# Antibody variants against a HEPN domain-containing protein

The target was a HEPN domain-containing protein: MAYEELRERGLVEEIRPDFRQVSLLLARASKDLATAGANLSIDKAWAYIIAYQAMLRAAKALVMAEGWRVKGRDQARTFVILIGEILGEEGRALVNGFDRMRRKRQDLMEEPQTPIPRYEVEGALKDAQALIEKLVELAREKNPQLALL

The starting antibody Fv, numbered sequentially along each chain, was: VH: EVQLVESGGGLVQPGGSLRLSCAASGFTFSDYNMNWVRQAPGKGLEWVGEILAKTFWYTTHYAESVKGRFTISRDDSKNSLYLQMNSLKTEDTAVYYCARSVIENIDGHWVFLGLDPWGQGTTVTVSS VL: DIVMTQTPLSLSVTPGQPASISCKSSQSLDYDGGRKTLNWVLQKPGQSPQRLIYEGSNRDSGVPDRFSGSGSGTDFTLKISRVEAEDVGVYYCMQHADPLTFGQGTKLEIK

Co-folded model of the target and the binder:
């Protein structure tokens, strides 16, 4: 499993899941996505960046629900690896989008005049929404309190 | 069949107002961004503005030439798109089309394929 | 807004001969991976506009292979290798980087 390999490399560590914190991260991810949408008419580069942050929070929530925390260098890439393992072949398109947005976000932060077409930002929001919905579903399945409902 | 039908055009004096409607059928209207495009007599196409789908908070964008005077809205329960035109000028005289944005994911990339379909248009004439 | 300039504005062509239409943008339409925010659109007489080329060079479904698009940066070209009678109409380039703007159009006629 990717978790064990990444642990040997010092990139993840085992933790006890905190489902209160998982729920807070998932709620914040939904809020961030709404904020990204509100920025489409104001600042499309910022809308893109916020959409990426929303995906990252949802990824963090799922990894925590599985009993792990990402640490060390290049944490954003580690999340892409882990989410790729969790979603498998069926989630490859979503993970490819997540990784593409990770790289584009860096470009947008370093070069303020980096061009980004409006339809690319709209597509990024659709991709972020789809990934977050899947990650929320999986994270909730791990919560023993939700299993009692 | 995918179809868009505009209505509400007519003759109006400068400074007046007019509201155009676009009725959609044959597709899930609420999933698509929608546009208004106009064509003045003997002239080329001019994009007027857009309204995005519900998943994008119905965000609107306008051409500079109409900003502040025109308002785009939609009612997904009625499969309808609207253009409210205020403070009309003679240069607003045109055939007004509604058009659907086509955006697809091709090989992991979101691609704007263009506008399809277009309605048949409704004529707005602004004159004294 | 990004300004799109087409040349020529009118073109009269003998059937079977090639045609070429130029489109210039006021800023680059290139973005990630060599992709372009430039489409070509055709409006035949008495008809609504129809899609022709997307992302600079990709033909839409059902568009004959005599149509080809090329170019990058600020300079784009649409070519018709052998003009036919059904090709008459007005050709527009259209950018969709920000917001969405059309060129003035090029009217293609048969001699």

Every structure and every effect on binding described here was predicted by computation rather than measured.

## The VH CDR-H3 loop

The first round combined VH Gly108→Lys and His109→Ile, and predicted binding deteriorated relative to the start. The backbone of VH Gly108 had hydrogen-bonded to target Arg100, which VH His109 only grazed. The variant could not be placed reliably on the target. Glycine may have allowed a backbone shape that lysine disfavored, but the two replacements were not tested separately.

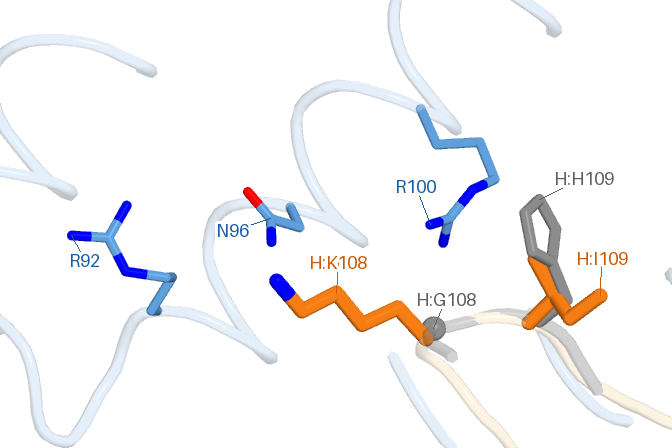
VH Gly108→Lys and His109→Ile near target Arg92, Asn96 and Arg100, with old side chains in gray, new ones in orange and target residues in blue. These views use one predicted model apiece and draw its polar contacts as dashes; a bond that most other predictions lack is treated as absent in the text.

Modeling suggested that VH Trp110→Arg loosened binding compared with the starting design. The tryptophan had rested against target Gly123, Lys126 and Asp127, hydrogen-bonding to Asp127 and the Gly123 backbone. No dependable arrangement emerged for arginine, which may have lacked the broad, rigid face needed to cover this helical surface.

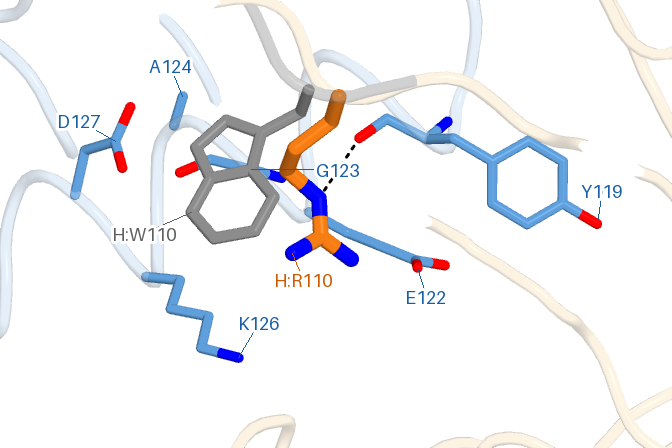
VH Trp110→Arg beside target Gly123, Lys126 and Asp127.

## VH CDR-H2 and the target helices

With VH Phe56→Gln applied to the start, binding was expected to be reduced. The ring had lain against target Leu40, Glu122, Leu125 and Lys126. The new geometry was uncertain, but a polar amide plausibly made a poor partner for two leucines and the aliphatic stems of the charged residues.

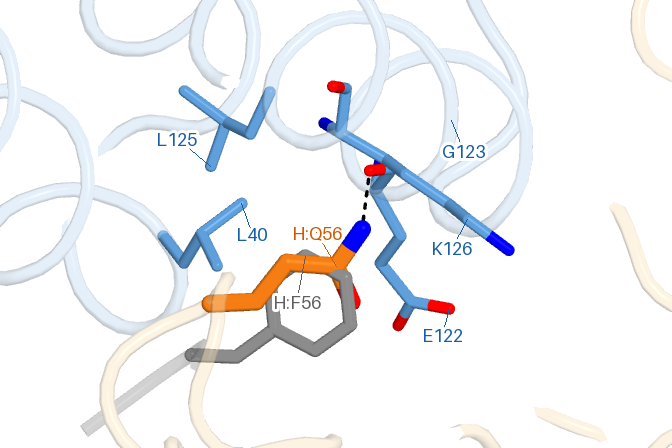
VH Phe56→Gln with target Leu40, Glu122, Leu125 and Lys126.

Predicted binding also deteriorated after VH Leu52→Ile, so the start remained the best design so far. The leucine had leaned on target Glu122. Branching closer to the backbone may have disturbed that fit, although the modeled complex was too uncertain to show how.

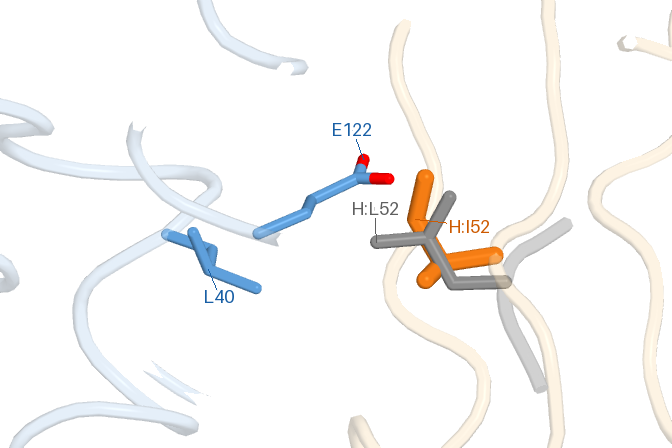
VH Leu52→Ile near target Leu40 and Glu122.

The modeled complex suggested that VH Phe56→Leu tightened binding greatly, and this replacement was carried forward. Leucine kept the contacts with target Glu122, Leu125 and Lys126 but gave up Leu40. Elsewhere, VL Tyr31 gained a hydrogen bond to target Glu120, while VH Glu50 lost its salt bridge to target Arg118 and VH Thr59 its contact with target Ser41. A smaller nonpolar group may have settled more easily, but the contacts did not explain so large a gain.

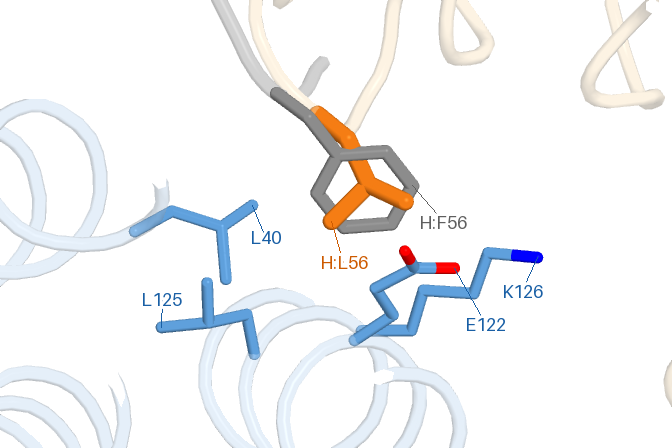
VH Phe56→Leu with target Leu40, Glu122, Leu125 and Lys126.

With VH Trp57→Gln added, computed binding was reduced, and tryptophan was retained. The indole had touched target Leu33 and Gly37, whereas glutamine reached only Gly37. VL Asp98 also parted from target Lys44. Reduced nonpolar coverage of the helix was a possible cause.

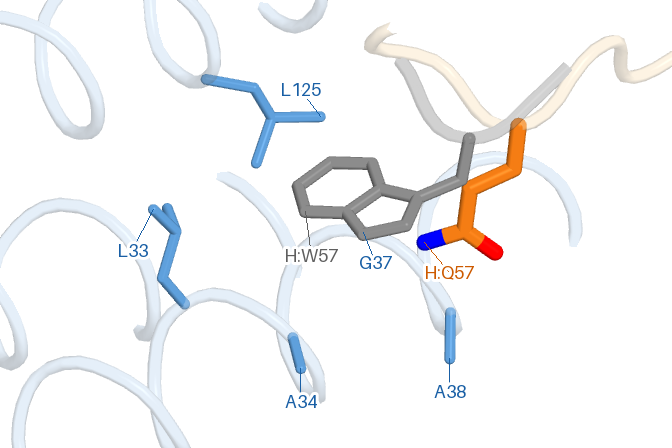
VH Trp57→Gln facing target Leu33, Ala34, Gly37 and Ala38.

## VL CDR-L3 and the target loop

Predicted binding improved after VL Ala97→Trp, which joined VH Leu56 in the best design so far. Alanine had offered only a main-chain hydrogen bond to the backbone of target Arg118. Tryptophan preserved it and spread across target Pro115, Ile116 and Pro117, a nonpolar stretch that probably suited an aromatic ring. Salt bridges formed from VH Glu50 to target Arg118 and from VL Arg35 to target Glu120, although VL Tyr31 lost its hydrogen bond to that glutamate.

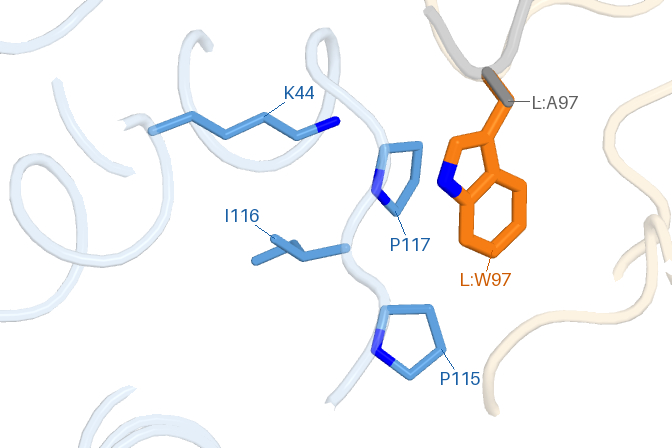
VL Ala97→Trp beside target Lys44, Pro115, Ile116 and Pro117.

## VH position 56 and accompanying sites

The next round paired VH Leu56→Arg with VH Ile103→Leu, and the model indicated looser binding than in the best design so far. Arginine lay against target Leu40, Glu122 and Leu125 but brought its positive charge close to target Lys126. In CDR-H3, VH Leu103 pressed on target Tyr119 and Glu122, which isoleucine had only brushed. Repulsion may have outweighed the added packing, though neither replacement was isolated.

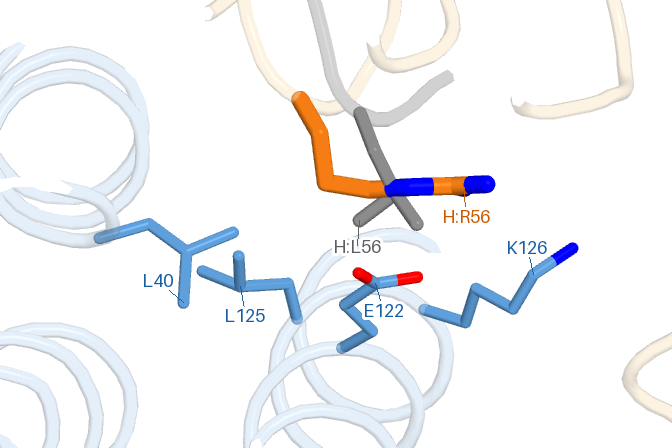
VH Leu56→Arg with target Leu40, Glu122, Leu125 and Lys126.

With VH Leu56→Pro, binding was predicted to be reduced. Proline held on to target Leu125 but no longer reached Glu122 or Lys126. New contacts elsewhere, including a salt bridge between VH Asp107 and target Arg92, apparently did not compensate for the short ring and its constraint on the backbone.

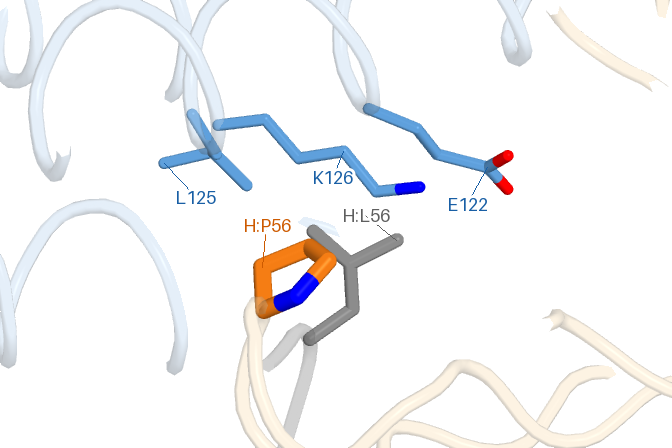
VH Leu56→Pro near target Glu122, Leu125 and Lys126.

After VH Leu56→Ile and VL Thr37→Ala together, computed binding deteriorated sharply. Isoleucine met the same target residues as leucine. In CDR-L1, threonine had made a glancing contact with target Tyr119, and alanine made no lasting one. Target Glu120 lost its salt bridge to VL Arg35 and its packing with VL Tyr31, and now lay near the like charge of VL Asp32. This less favorable environment may have mattered, but it could not be assigned to either replacement.

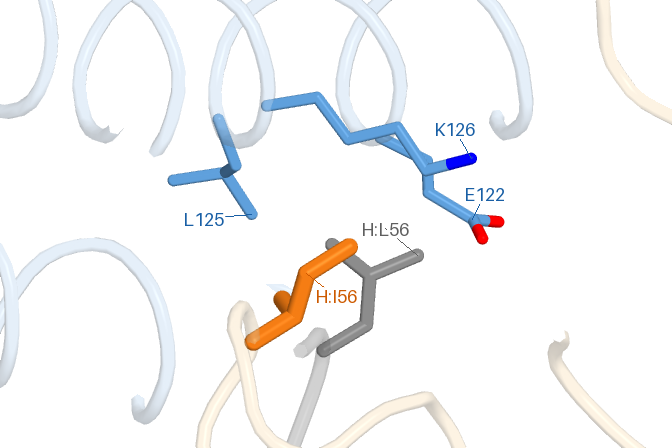
VH Leu56→Ile against target Glu122, Leu125 and Lys126.

The modeled complex suggested that VH Leu56→Tyr with VL Pro99→Ile tightened binding, and both were kept. Tyrosine retained target Glu122 and Leu125 and exchanged Lys126 for Leu40. Nearby, VH Trp57 left target Leu33, met Ala38 and hydrogen-bonded to the Ala34 backbone, while VH Glu50 no longer lay close to the like charge of target Glu122. Neither residue at VL position 99 touched the target consistently, but removing a proline could have altered CDR-L3, so the gain belonged to the pair.

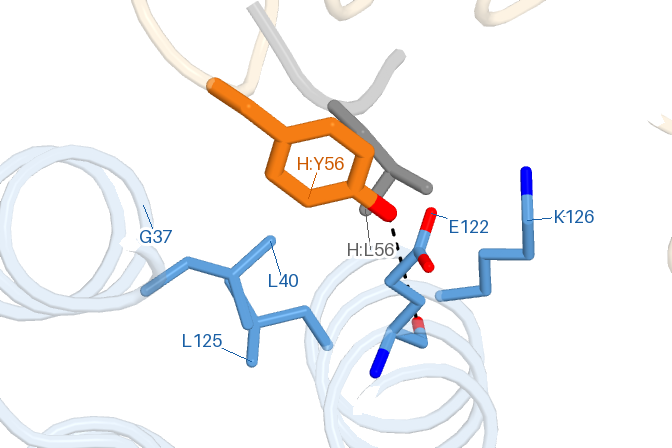
VH Leu56→Tyr with target Gly37, Leu40, Glu122, Leu125 and Lys126.

## Aromatic residues of CDR-H3 and CDR-L3

With VH Trp110→His and VL Trp97→Leu applied, modeled binding was reduced, and neither was adopted. Histidine still contacted target Gly123, Lys126 and Asp127 and hydrogen-bonded to Asp127, but lost the bond to the Gly123 backbone. Leucine kept only target Pro117, losing Pro115, Ile116 and the backbone bond to Arg118. The antibody also shifted, drawing VH Tyr56 away from target Leu40 and Glu122. The two indoles may together have helped to hold its orientation.

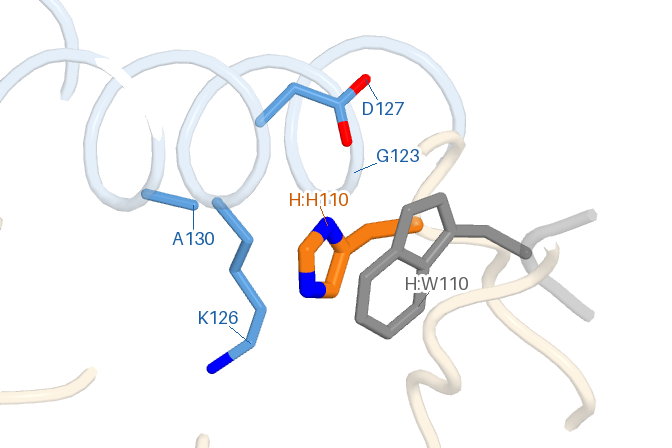
VH Trp110→His near target Gly123, Lys126 and Asp127, with the previous binder superimposed on the new pose.

Predicted binding remained comparable after VL His96→Gln, and histidine stayed. Its ring had rested on target Tyr119, whereas glutamine only skimmed Arg118 and Tyr119. The salt bridge from VL Arg35 to target Glu120 disappeared, but VL Tyr31 gained a hydrogen bond to target Tyr119 and VH Ile103 reached target Lys126, so gains and losses may have balanced.

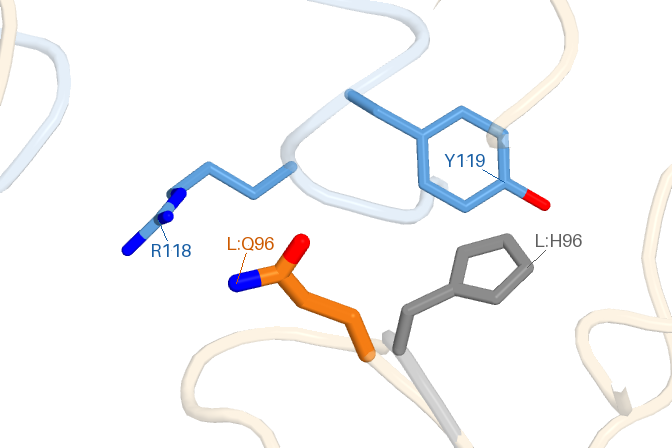
VL His96→Gln beside target Arg118 and Tyr119.

## VH positions 55 and 57 in CDR-H2

Modeling suggested that VH Thr55→Leu with VH Trp57→Gln tightened binding over the best design so far, and both were retained. Threonine had scarcely reached target Gly37, whereas leucine nestled among target Leu33, Leu125, Lys126 and Gln129. Glutamine kept the contacts with target Gly37 and Ala38 but lost the hydrogen bond to Ala34. Because VH Trp57→Gln alone had fared worse earlier, the leucine's new packing was a plausible source of the gain. The background had changed, however, and VH Leu55 was never tested alone.

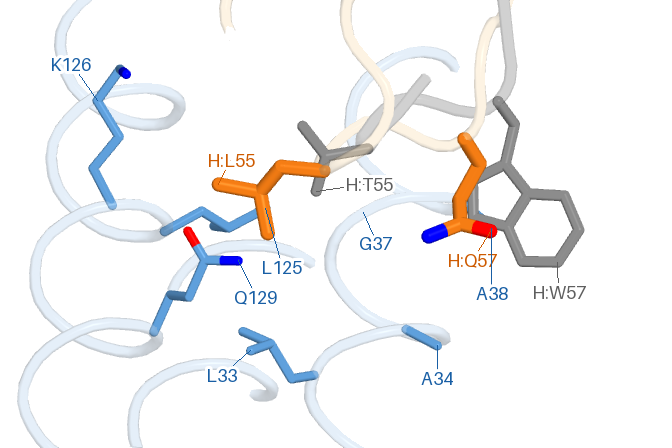
VH Thr55→Leu and Trp57→Gln with target Leu33, Gly37, Ala38, Leu125, Lys126 and Gln129.

## The interface as a whole

The best design of the series carried VH Leu55, Tyr56 and Gln57 with VL Trp97 and Ile99, and was predicted to bind far better than the start.

Its sequence was: VH: EVQLVESGGGLVQPGGSLRLSCAASGFTFSDYNMNWVRQAPGKGLEWVGEILAKLYQYTTHYAESVKGRFTISRDDSKNSLYLQMNSLKTEDTAVYYCARSVIENIDGHWVFLGLDPWGQGTTVTVSS VL: DIVMTQTPLSLSVTPGQPASISCKSSQSLDYDGGRKTLNWVLQKPGQSPQRLIYEGSNRDSGVPDRFSGSGSGTDFTLKISRVEAEDVGVYYCMQHWDILTFGQGTKLEIK

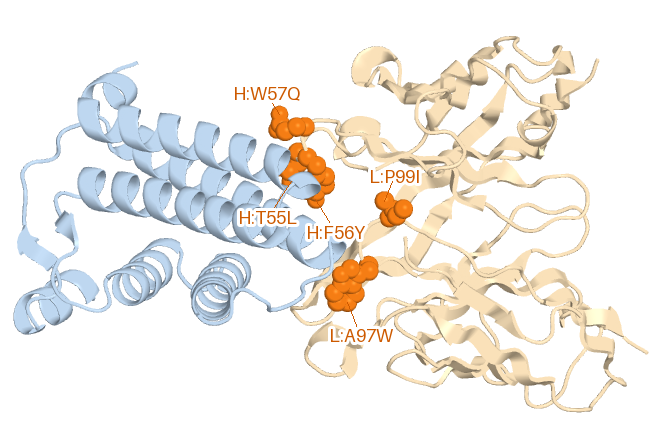
The whole final complex, with the target in pale blue, the binder in pale orange and side chains that differ from the start as orange spheres.

The predictions favored a binder that covered both the target's helices and its Pro115–Pro117 loop. On the loop, this meant a large aromatic side chain at VL 97, with the backbone bond to target Arg118 intact. On the helices, it meant tryptophan at VH 110, leucine at VH 52, and leucine at VH 55 paired with glutamine at VH 57. VH 56 did best with an uncharged, largely nonpolar side chain of suitable shape, either leucine or, alongside VL Ile99, tyrosine. Around these contacts, the final model matched VH Glu50, VL Arg35 and VL Asp98 with the opposite charges of target Arg118, Glu120 and Lys44, respectively.

The predictions disfavored glutamine or proline at VH 56, isoleucine at VH 52, arginine at VH 110, and glutamine introduced alone at VH 57. On the less direct evidence of paired replacements, they also argued against arginine or isoleucine at VH 56, alanine at VL 37, replacing VH Gly108 and His109, and shrinking the tryptophans at VH 110 and VL 97.